The target was a DUF2695 domain-containing protein from Bacteroidota.

Target sequence: MPPKEEKQQRRQLHKERAQKDKMEFLRNLPLAQQTITDLFDNLDSELEFNGCEHDYTLTDRFLALQEIKLTDQMIEWFQDNGGYCDCEILWNIEEKFE

Starting antibody Fv, numbered sequentially along each chain: VH: QVQLVQSGAEVKKPGSSVKVSCKASGGTLSSNPVSWVRQAPGQGLEWMGWIRARTGRTNYAQKFQGRVIITADESSNTAYMELNSLKSEDTAVYYCAKDPGSSLSTPGSDLSQVLAIWGQGTMVTVSS VL: DIVLTQTPLSLPVSLGDQASISCRSSQSLVHSGGNIYLHWYLQKPGQSPKLLIYKVSNRLSGVPDRFSGSGSGTDFTLKISRVEAEDLGVYFCSQLHGRPIWTFGAGTKLELK

Computed backbone of the complex, before any changes:
């Protein structure tokens, strides 16, 4: 196989793997996807005014308004995806939904 | 590879306004913020604000609150920064910058919250 | 507001020298999960800033291994083991911590003696 075609095939395999990983990620959400994206919008607004306490205070407040309890399973999911506090949930997790 | 291409240099009079564009290619503006940063001649970098193109939400540095308007048009994949009531001290190179975004399967997944991608800069000169 | 103080502001060197640049934060940048969003850029004359080191110590792909970053809490250092001509320019640190507000250090100009 010519070097140029070999490089192109490698790029296609990486693209296919990325798509598969995203599908798996979206299949394993601990909340409805719309609730999670609404959380991001809420955190974006709240962090400007309140800052981050480097915990889940703002996330917990948002979920409570939706009558949802912040569970240990949800926290595990946040941490598995790099969200150890309100600001990191917004900063590190939202981009995974693109 | 995402690239940010900015509009050309401008010469403005005091009291006028300037609007600089920043077009993304090779990727989308997405949920990751686009920041605007300026640099006066011989000076350091000064963050002006950012916008999330998906929601239109902005955050401005207090120094620029009331004078800067940052907007985005997702359909054209372009962000804009407008600075009003220009003064001579607003003479600077204006940059747009953003993080590259993460993919679940790319080595760059830990590059969130870093201004890794910068436009080429737009010189704005304010003189009478 | 978080202030980043860089020292020195000017660092004269000869090629082949070791160089060390400090960035001090007015408050700790450590998040509860251990992440620190402190980054280093090089800006050459007439160019945009270019990312070198992200999250304290991670070299961006393509950055030579003579660059290293270290630190935690409030004190951060960028080191260049053997300065080359292409390393000359102004180095900036930057941070994002609790509010969506980026701040930058004032810069350190690395220049020939």
């Amino acid at each position: 196989m010519p070097p140029k075609e070999e490089k192109q095939q490698r790029r296609q395999l990486h693209k296919e793997r990325a798509q598969k990983d995203k599908m798996e990620f979206l299949r394993n959400l601990p909340l409805a996807q719309q609730t999670i994206t609404d959380l991001f919008d809420n955190l974006d607004s709240e962090l400007e005014f309140n800052g981050c306490e480097h915990d889940y205070t703002l996330t917990d407040r948002f979920l409570a308004l939706q009558e949802i309890k912040l569970t240990d399973q949800m926290i595990e999911w946040f941490q598995d995806n790099g969200g150890y506090c309100d600001c990191e949930i917004l900063w590190n997790i939202e981009e995974k939904f693109e | 590879q995402v690239q940010l291409v900015q509009s050309g240099a401008e010469v403005k009079k005091p009291g006028s306004s300037v609007k600089v564009s920043c077009k993304a290619s090779g990727g989308t503006l997405s949920s990751n913020p686009v920041s605007w940063v300026r640099q006066a001649p011989g000076q350091g970098l000064e963050w002006m604000g950012w916008i999330r193109a998906r929601t239109g939400r902005t955050n401005y540095a207090q120094k620029f609150q009331g004078r800067v308007i940052i907007t985005a048009d997702e359909s054209s994949n372009t962000a804009y920064m407008e600075l009003n009531s220009l003064k001579s001290e607003d003479t600077a190179v204006y940059y747009c910058a953003k993080d590259p975004g993460s993919s679940l399967s790319t080595p760059g997944s830990d590059l969130s919250q870093v201004l890794a991608i910068w436009g080429q800069g737009t010189m704005v000169t304010v003189s009478s | 507001d978080i202030v980043l103080t860089q020292t020195p502001l000017s660092l004269p060197v000869s090629l082949g020298d070791q160089a060390s640049i400090s960035c001090r934060s007015s408050q700790s940048l450590v998040h509860s999960g251990g992440n620190i969003y402190l980054h280093w850029y090089l800006q050459k004359p007439g160019q945009s800033p270019k990312l070198l080191i992200y999250k304290v110590s991670n070299r961006l792909s393509g950055v030579p291994d003579r660059f290293s970053g270290s630190g935690s809490g409030t004190d951060f250092t960028l080191k260049i083991s053997r300065v080359e001509a292409e390393d000359l320019g102004v180095y900036f640190c930057s941070q994002l911590h609790g509010r969506p507000i980026w701040t930058f250090g004032a810069g350190t100009k690395l220049e020939l003696k």

All structures and binding outcomes described here were computed predictions, not measurements.

The first variant combined H:S103D in the heavy chain with L:S32R and L:Y37G in the light chain (target residues carry no prefix). H:Ser103 had no stable contact, L:Ser32 hydrogen-bonded to the backbone of His54 and Tyr84, and L:Tyr37 hydrogen-bonded to Glu88 and Asn92 while packing against Glu88 and Trp91. Predicted affinity decreased sharply, and no reliable binding mode emerged. Losing the tyrosine was a plausible cause, although the substitutions were not separated.

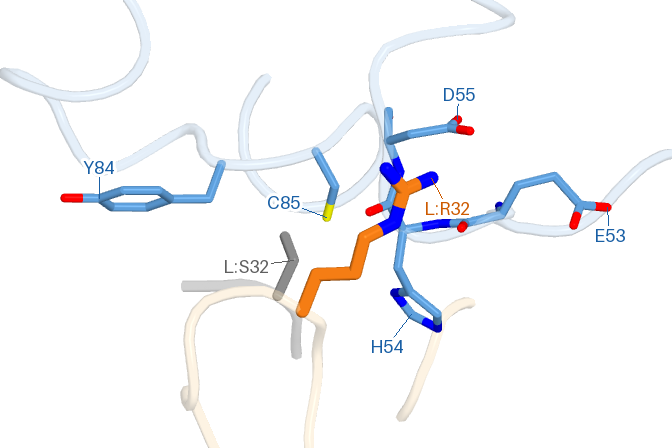
L:S32R overlaid on the earlier pose near His54 and Tyr84, with the old side chain gray, the new one orange and target residues blue. Only one of the repeated predictions is pictured each time, with dashes for its possible hydrogen bonds; the text counts only contacts that most of the models share.

The next variant carried H:G101N, H:S112D and L:N35L. In CDR-H3, H:Gly101 grazed Glu95 and H:Ser112 hydrogen-bonded to Asn92, while L:Asn35 in CDR-L1 hydrogen-bonded to Glu88. The combination was predicted to be highly damaging, and the antibody could not be placed with confidence. Aspartate may have been repelled by this acidic surface, and leucine had no polar side-chain group to offer Glu88.

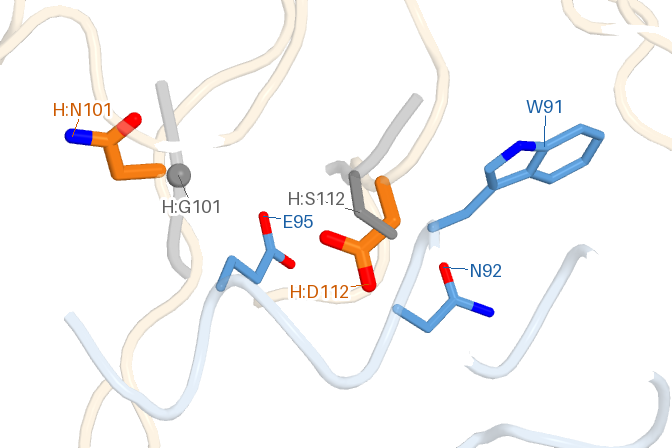
H:S112D and H:G101N with target Trp91, Asn92 and Glu95.

L:G33A added a methyl group to a CDR-L1 glycine that lightly touched Tyr84. The substitution was predicted to be harmful. The pose was too uncertain for contacts to explain why, though the loop may have needed glycine's small size or backbone freedom.

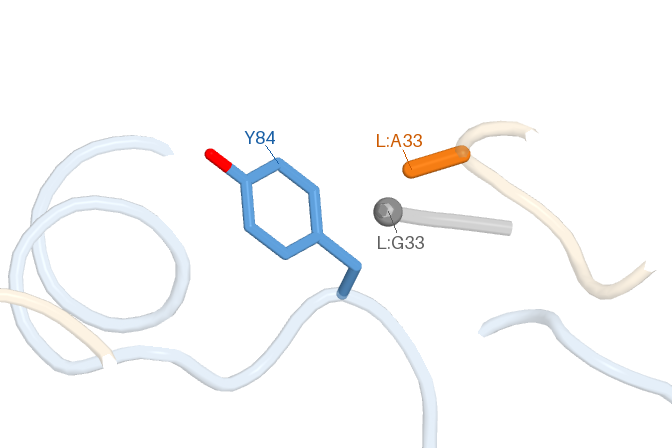
L:G33A beside target Tyr84.

L:Y37W enlarged the CDR-L1 aromatic residue that contacted Glu88, Trp91 and Asn92. A large decrease in predicted affinity followed, with no dependable model of the complex. Tryptophan is bulkier than tyrosine and lacks its hydroxyl, so aromatic character alone was apparently insufficient.

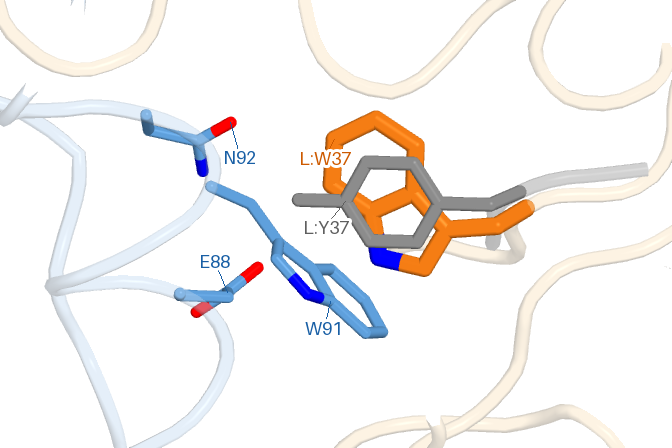
L:Y37W overlaid on the earlier pose, with target Glu88, Trp91 and Asn92.

In CDR-L3, L:I101L changed a residue that had no persistent target contact. It was predicted to be harmless, leaving the design essentially level with the start. Leucine also made no lasting contact, and L:His31 stopped packing against His54. A conservative exchange outside the contact surface probably mattered little, and the starting design remained the current lead.

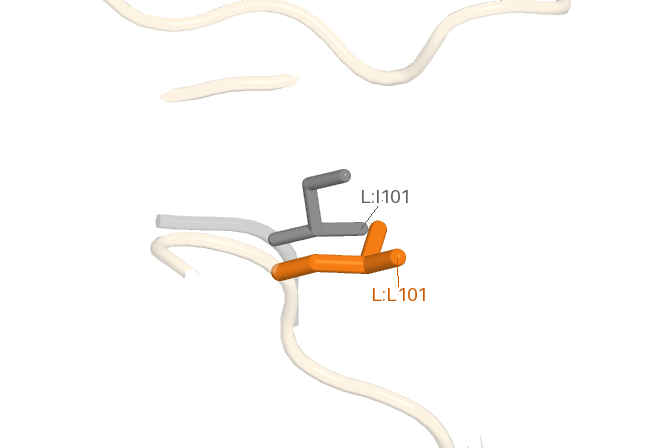
L:I101L, with no target residue near enough to be drawn.

L:H31S replaced the CDR-L1 histidine that hydrogen-bonded to His54 and lay against His54, Glu88 and Trp91. The change was predicted to be severely damaging, and the binding mode became uncertain. Serine can form hydrogen bonds, but it was probably too short to span the surface covered by the imidazole ring.

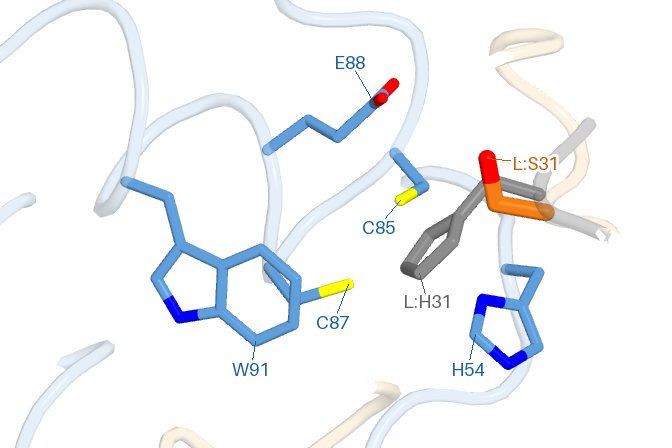
L:H31S overlaid on the earlier pose, with target His54, Cys85, Cys87, Glu88 and Trp91.

L:Y37A cut the tyrosine facing Glu88, Trp91 and Asn92 back to a methyl group. Predicted affinity decreased steeply, and no credible pose remained. Alanine presumably supplied neither the packing nor the hydrogen bonds, which suggested that removing this tyrosine could alone have accounted for the first variant's result.

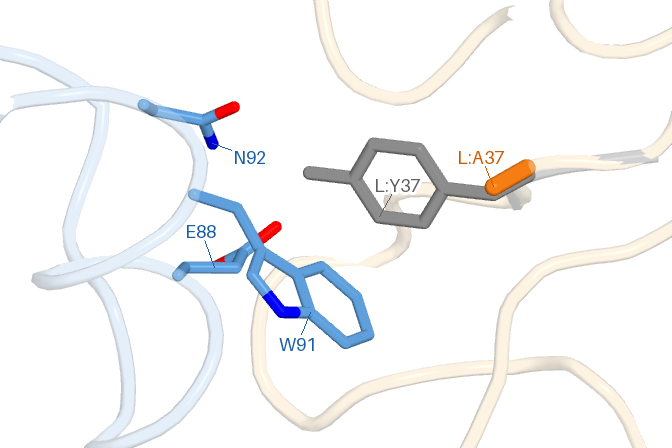
L:Y37A overlaid on the earlier pose, with target Glu88, Trp91 and Asn92.

Another variant joined H:R52S, L:Y37L and L:L96F. H:Arg52 in CDR-H2 formed salt bridges with Asp44 and Glu94 and rested on Leu90, L:Tyr37 engaged Glu88, Trp91 and Asn92, and L:Leu96 in CDR-L3 packed against Trp91. Together the substitutions were predicted to be very harmful, leaving the complex poorly defined. Lost charge pairing, lost tyrosine contacts and crowding at Trp91 could each have contributed.

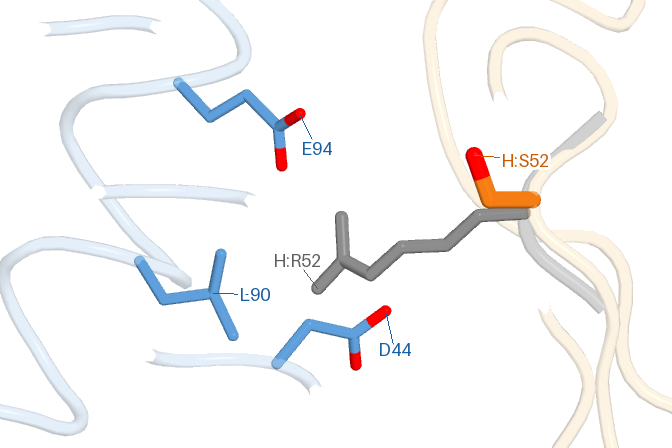
H:R52S overlaid on the earlier pose, with target Asp44, Leu90 and Glu94.

H:L104F, L:S32G and L:I101K were then introduced together. H:Leu104 in CDR-H3 lay against the helical residues Asp21, Lys22, Phe25 and Lys96, L:Ser32 bonded to the backbone of His54 and Tyr84, and L:Ile101 had no regular partner. This set was predicted to be advantageous, and the variant became the current lead.

H:Phe104 kept the leucine's partners, L:Gly32 only brushed His54, Tyr84 and Cys85, and L:Lys101 made no stable contact. Trp91 gained packing from H:Asn32, H:Pro33 and L:Pro100, but lost that of L:His31 and L:Tyr37 and its backbone hydrogen bond with H:Gln113. The phenyl ring may have better covered Phe25 and the aliphatic stems of the target lysines, and the added positive charge may have suited the acidic site, but no single substitution could be credited.

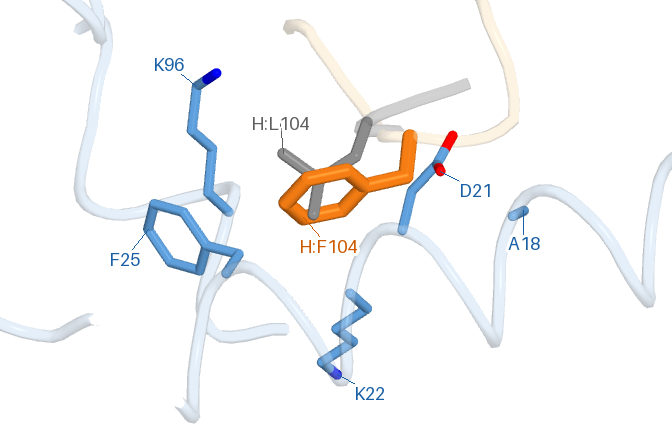
H:L104F with target Ala18, Asp21, Lys22, Phe25 and Lys96.

L:Y37S was made in this new background, where the tyrosine hydrogen-bonded to and packed against Glu88. It was predicted to be strongly damaging, and the antibody had no trustworthy placement. Serine retained a hydroxyl, but without the ring it probably could not reach the glutamate.

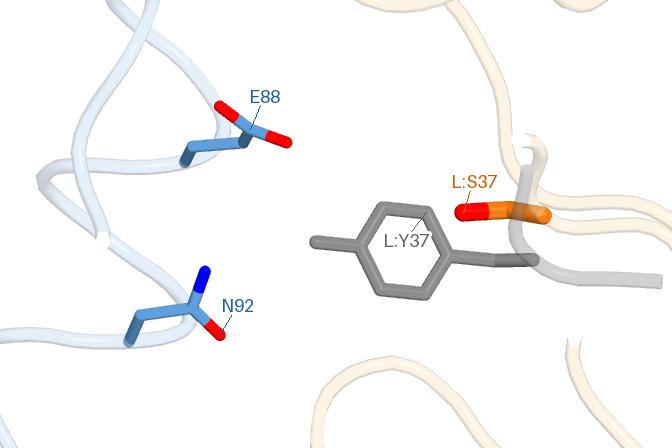
L:Y37S with target Glu88 and Asn92.

The following variant combined H:S112L, L:N35H and L:Y37L. H:Ser112 hydrogen-bonded to Asn92 and the backbone of Trp91, while both light-chain residues hydrogen-bonded to Glu88. Predicted affinity decreased, so the current lead was kept.

H:Leu112 packed against Asn92, and L:His35 preserved the Glu88 bond while resting on Tyr84, but L:Leu37 had no lasting contact. H:Gln113 gained a hydrogen bond to Asn92, whereas H:Asn32 left Trp91 and H:Arg52 lost its packing and salt bridge with Asp44. The new contacts apparently did not compensate for the polar interactions given up.

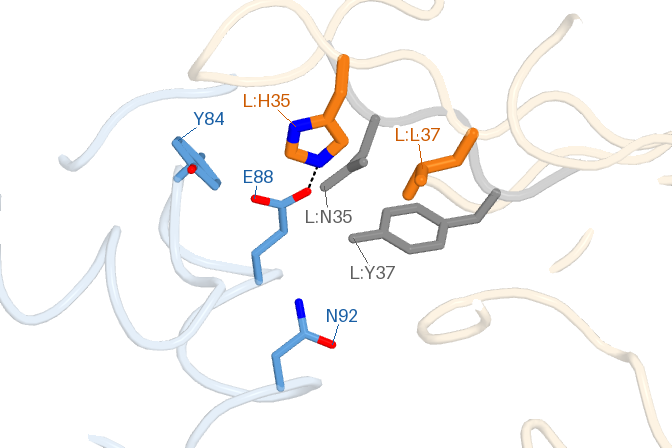
L:N35H and L:Y37L with target Tyr84, Glu88 and Asn92.

H:R54S shortened a CDR-H2 arginine that formed salt bridges with Asp41 and Glu94. Predicted affinity increased, and the substitution was carried forward. H:Ser54 hydrogen-bonded to Glu98, H:Arg57 gained a salt bridge with Glu94, and H:Gln113 bonded to Asn92 and the Trp91 backbone. H:Asn32 and H:Pro33 no longer packed against Trp91, nor H:Arg52 against Asp44. The loop may have held more arginines than it could place well, so that removing one let a neighbor take over at Glu94.

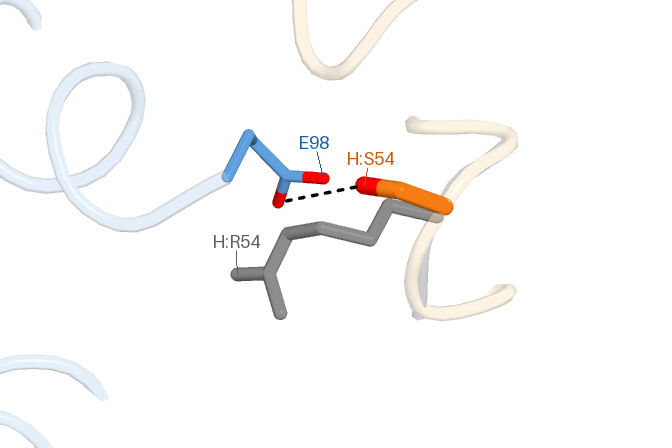
H:R54S beside target Glu98, with the old binder overlaid on the new pose.

H:F104G removed the ring that lay against Asp21, Lys22, Phe25 and Lys96. This was predicted to be harmful and was not retained. Glycine made no sustained contact, and no other contacts changed, which pointed to a direct contribution from packing on this helical patch.

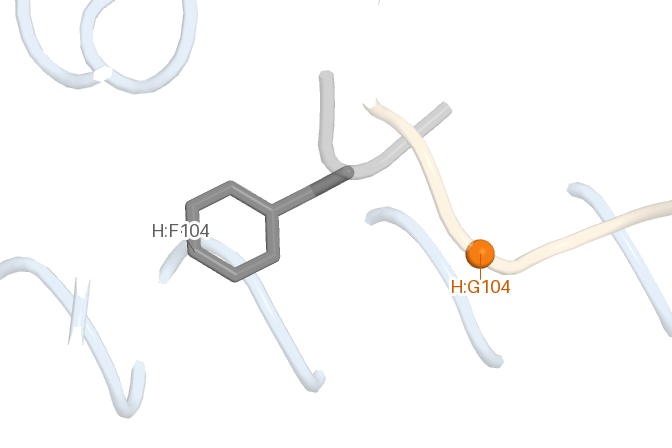
H:F104G with the old binder overlaid on the new pose and no target residue near enough to be drawn.

In CDR-H1, H:N32G removed a side chain that hydrogen-bonded to Glu95. The substitution was predicted to be helpful and joined the current lead. The backbone of H:Gly32 hydrogen-bonded to Glu98, which also gained a salt bridge from H:Arg52 and packing from H:Ser54. A salt bridge that L:Lys101 had by then formed with Glu48 was lost. Glycine probably made room for Glu98 to settle between the heavy-chain loops.

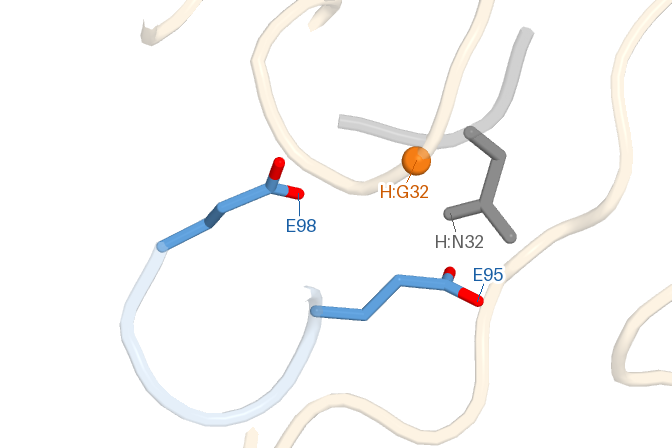
H:N32G with target Glu95 and Glu98.

H:R52T, H:R57F and L:G33S were examined as a group. H:Arg52 formed salt bridges with Glu94 and Glu98, H:Arg57 did so with Asp44 and Glu94, and L:Gly33 made glancing contact with Tyr84. The variant was predicted to be highly damaging and yielded no reliable pose. Neutralizing both arginines opposite an acidic cluster was a likely cause, although the earlier L:G33A result suggested that a side chain at L:Gly33 was also unfavorable.

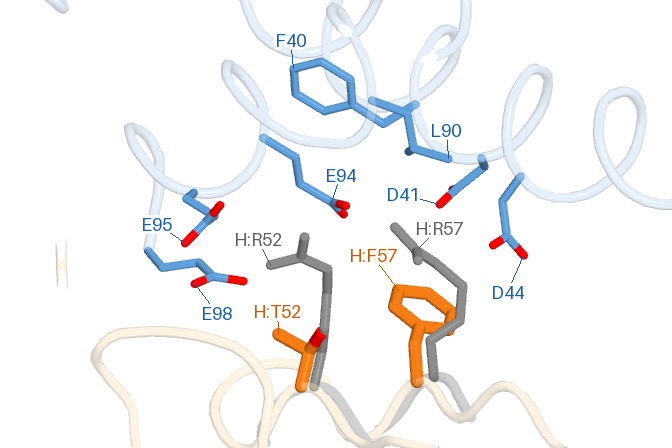
H:R57F and H:R52T overlaid on the earlier pose, with target residues including Asp44, Glu94 and Glu98.

H:T55N altered a CDR-H2 threonine in marginal contact with Glu94. It was predicted to be tolerated, with no clear change in affinity, and the current lead stood. H:Asn55 hydrogen-bonded to Glu94 while L:Tyr37 lost its bond to Asn92, so the gain and loss may have offset each other.

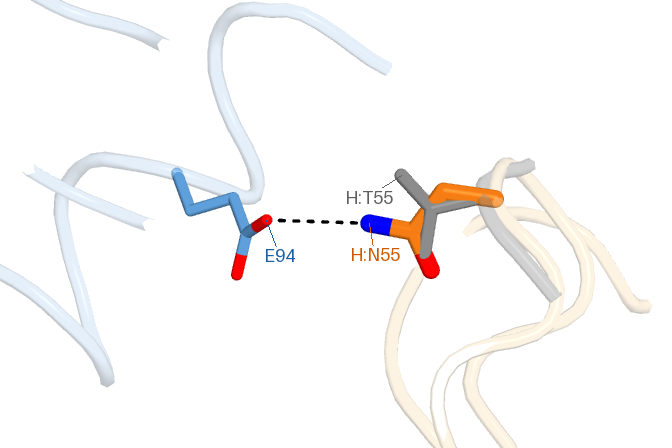
H:T55N beside target Glu94.

The best design overall carried H:N32G, H:R54S, H:L104F, L:S32G and L:I101K. Its interface was modelled with confidence, and its predicted binding was far better than that of the starting antibody.

Final sequence: VH: QVQLVQSGAEVKKPGSSVKVSCKASGGTLSSGPVSWVRQAPGQGLEWMGWIRASTGRTNYAQKFQGRVIITADESSNTAYMELNSLKSEDTAVYYCAKDPGSSFSTPGSDLSQVLAIWGQGTMVTVSS VL: DIVLTQTPLSLPVSLGDQASISCRSSQSLVHGGGNIYLHWYLQKPGQSPKLLIYKVSNRLSGVPDRFSGSGSGTDFTLKISRVEAEDLGVYFCSQLHGRPKWTFGAGTKLELK

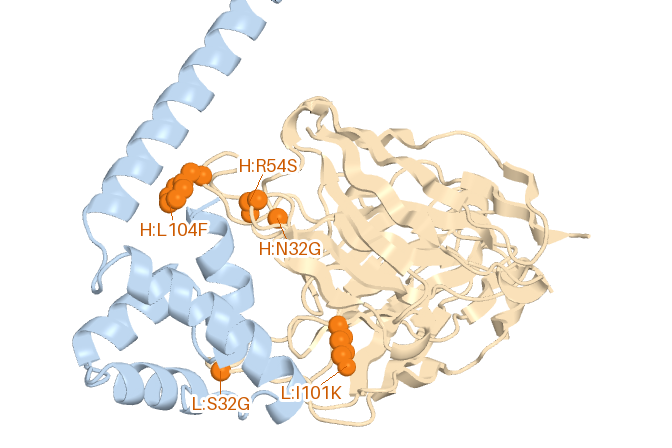
The final complex, with the target pale blue, the binder pale orange and side chains that differ from the start as orange spheres.

Overall, the predictions favored a binder that met this largely acidic site with well-placed positive charge. H:Arg52 and H:Arg57 together covered Asp44, Glu94 and Glu98, and L:Arg99, which was never varied, paired with Asp44 and Glu48. More arginine was not always better: serine was preferred at H:54, and along with glycine at H:32 it engaged Glu98. At H:104, the predictions favored a large hydrophobic side chain against Ala18, Asp21, Lys22, Phe25 and Lys96.

In the light chain, they favored keeping L:His31 against His54 and Trp91, and L:Tyr37 against Glu88, Trp91 and Asn92. L:Asn35 donated a hydrogen bond to Glu88, while L:Leu96, L:Pro100 and H:Gln113 also packed around Trp91. The changes to avoid were replacing L:Tyr37, for which every variant tried lowered predicted affinity, shortening L:His31, adding a side chain at L:Gly33 and stripping the one at H:104. Removing H:Arg52 and H:Arg57 or placing aspartate in CDR-H3 also appeared unfavorable, although those changes were examined only in combination with others.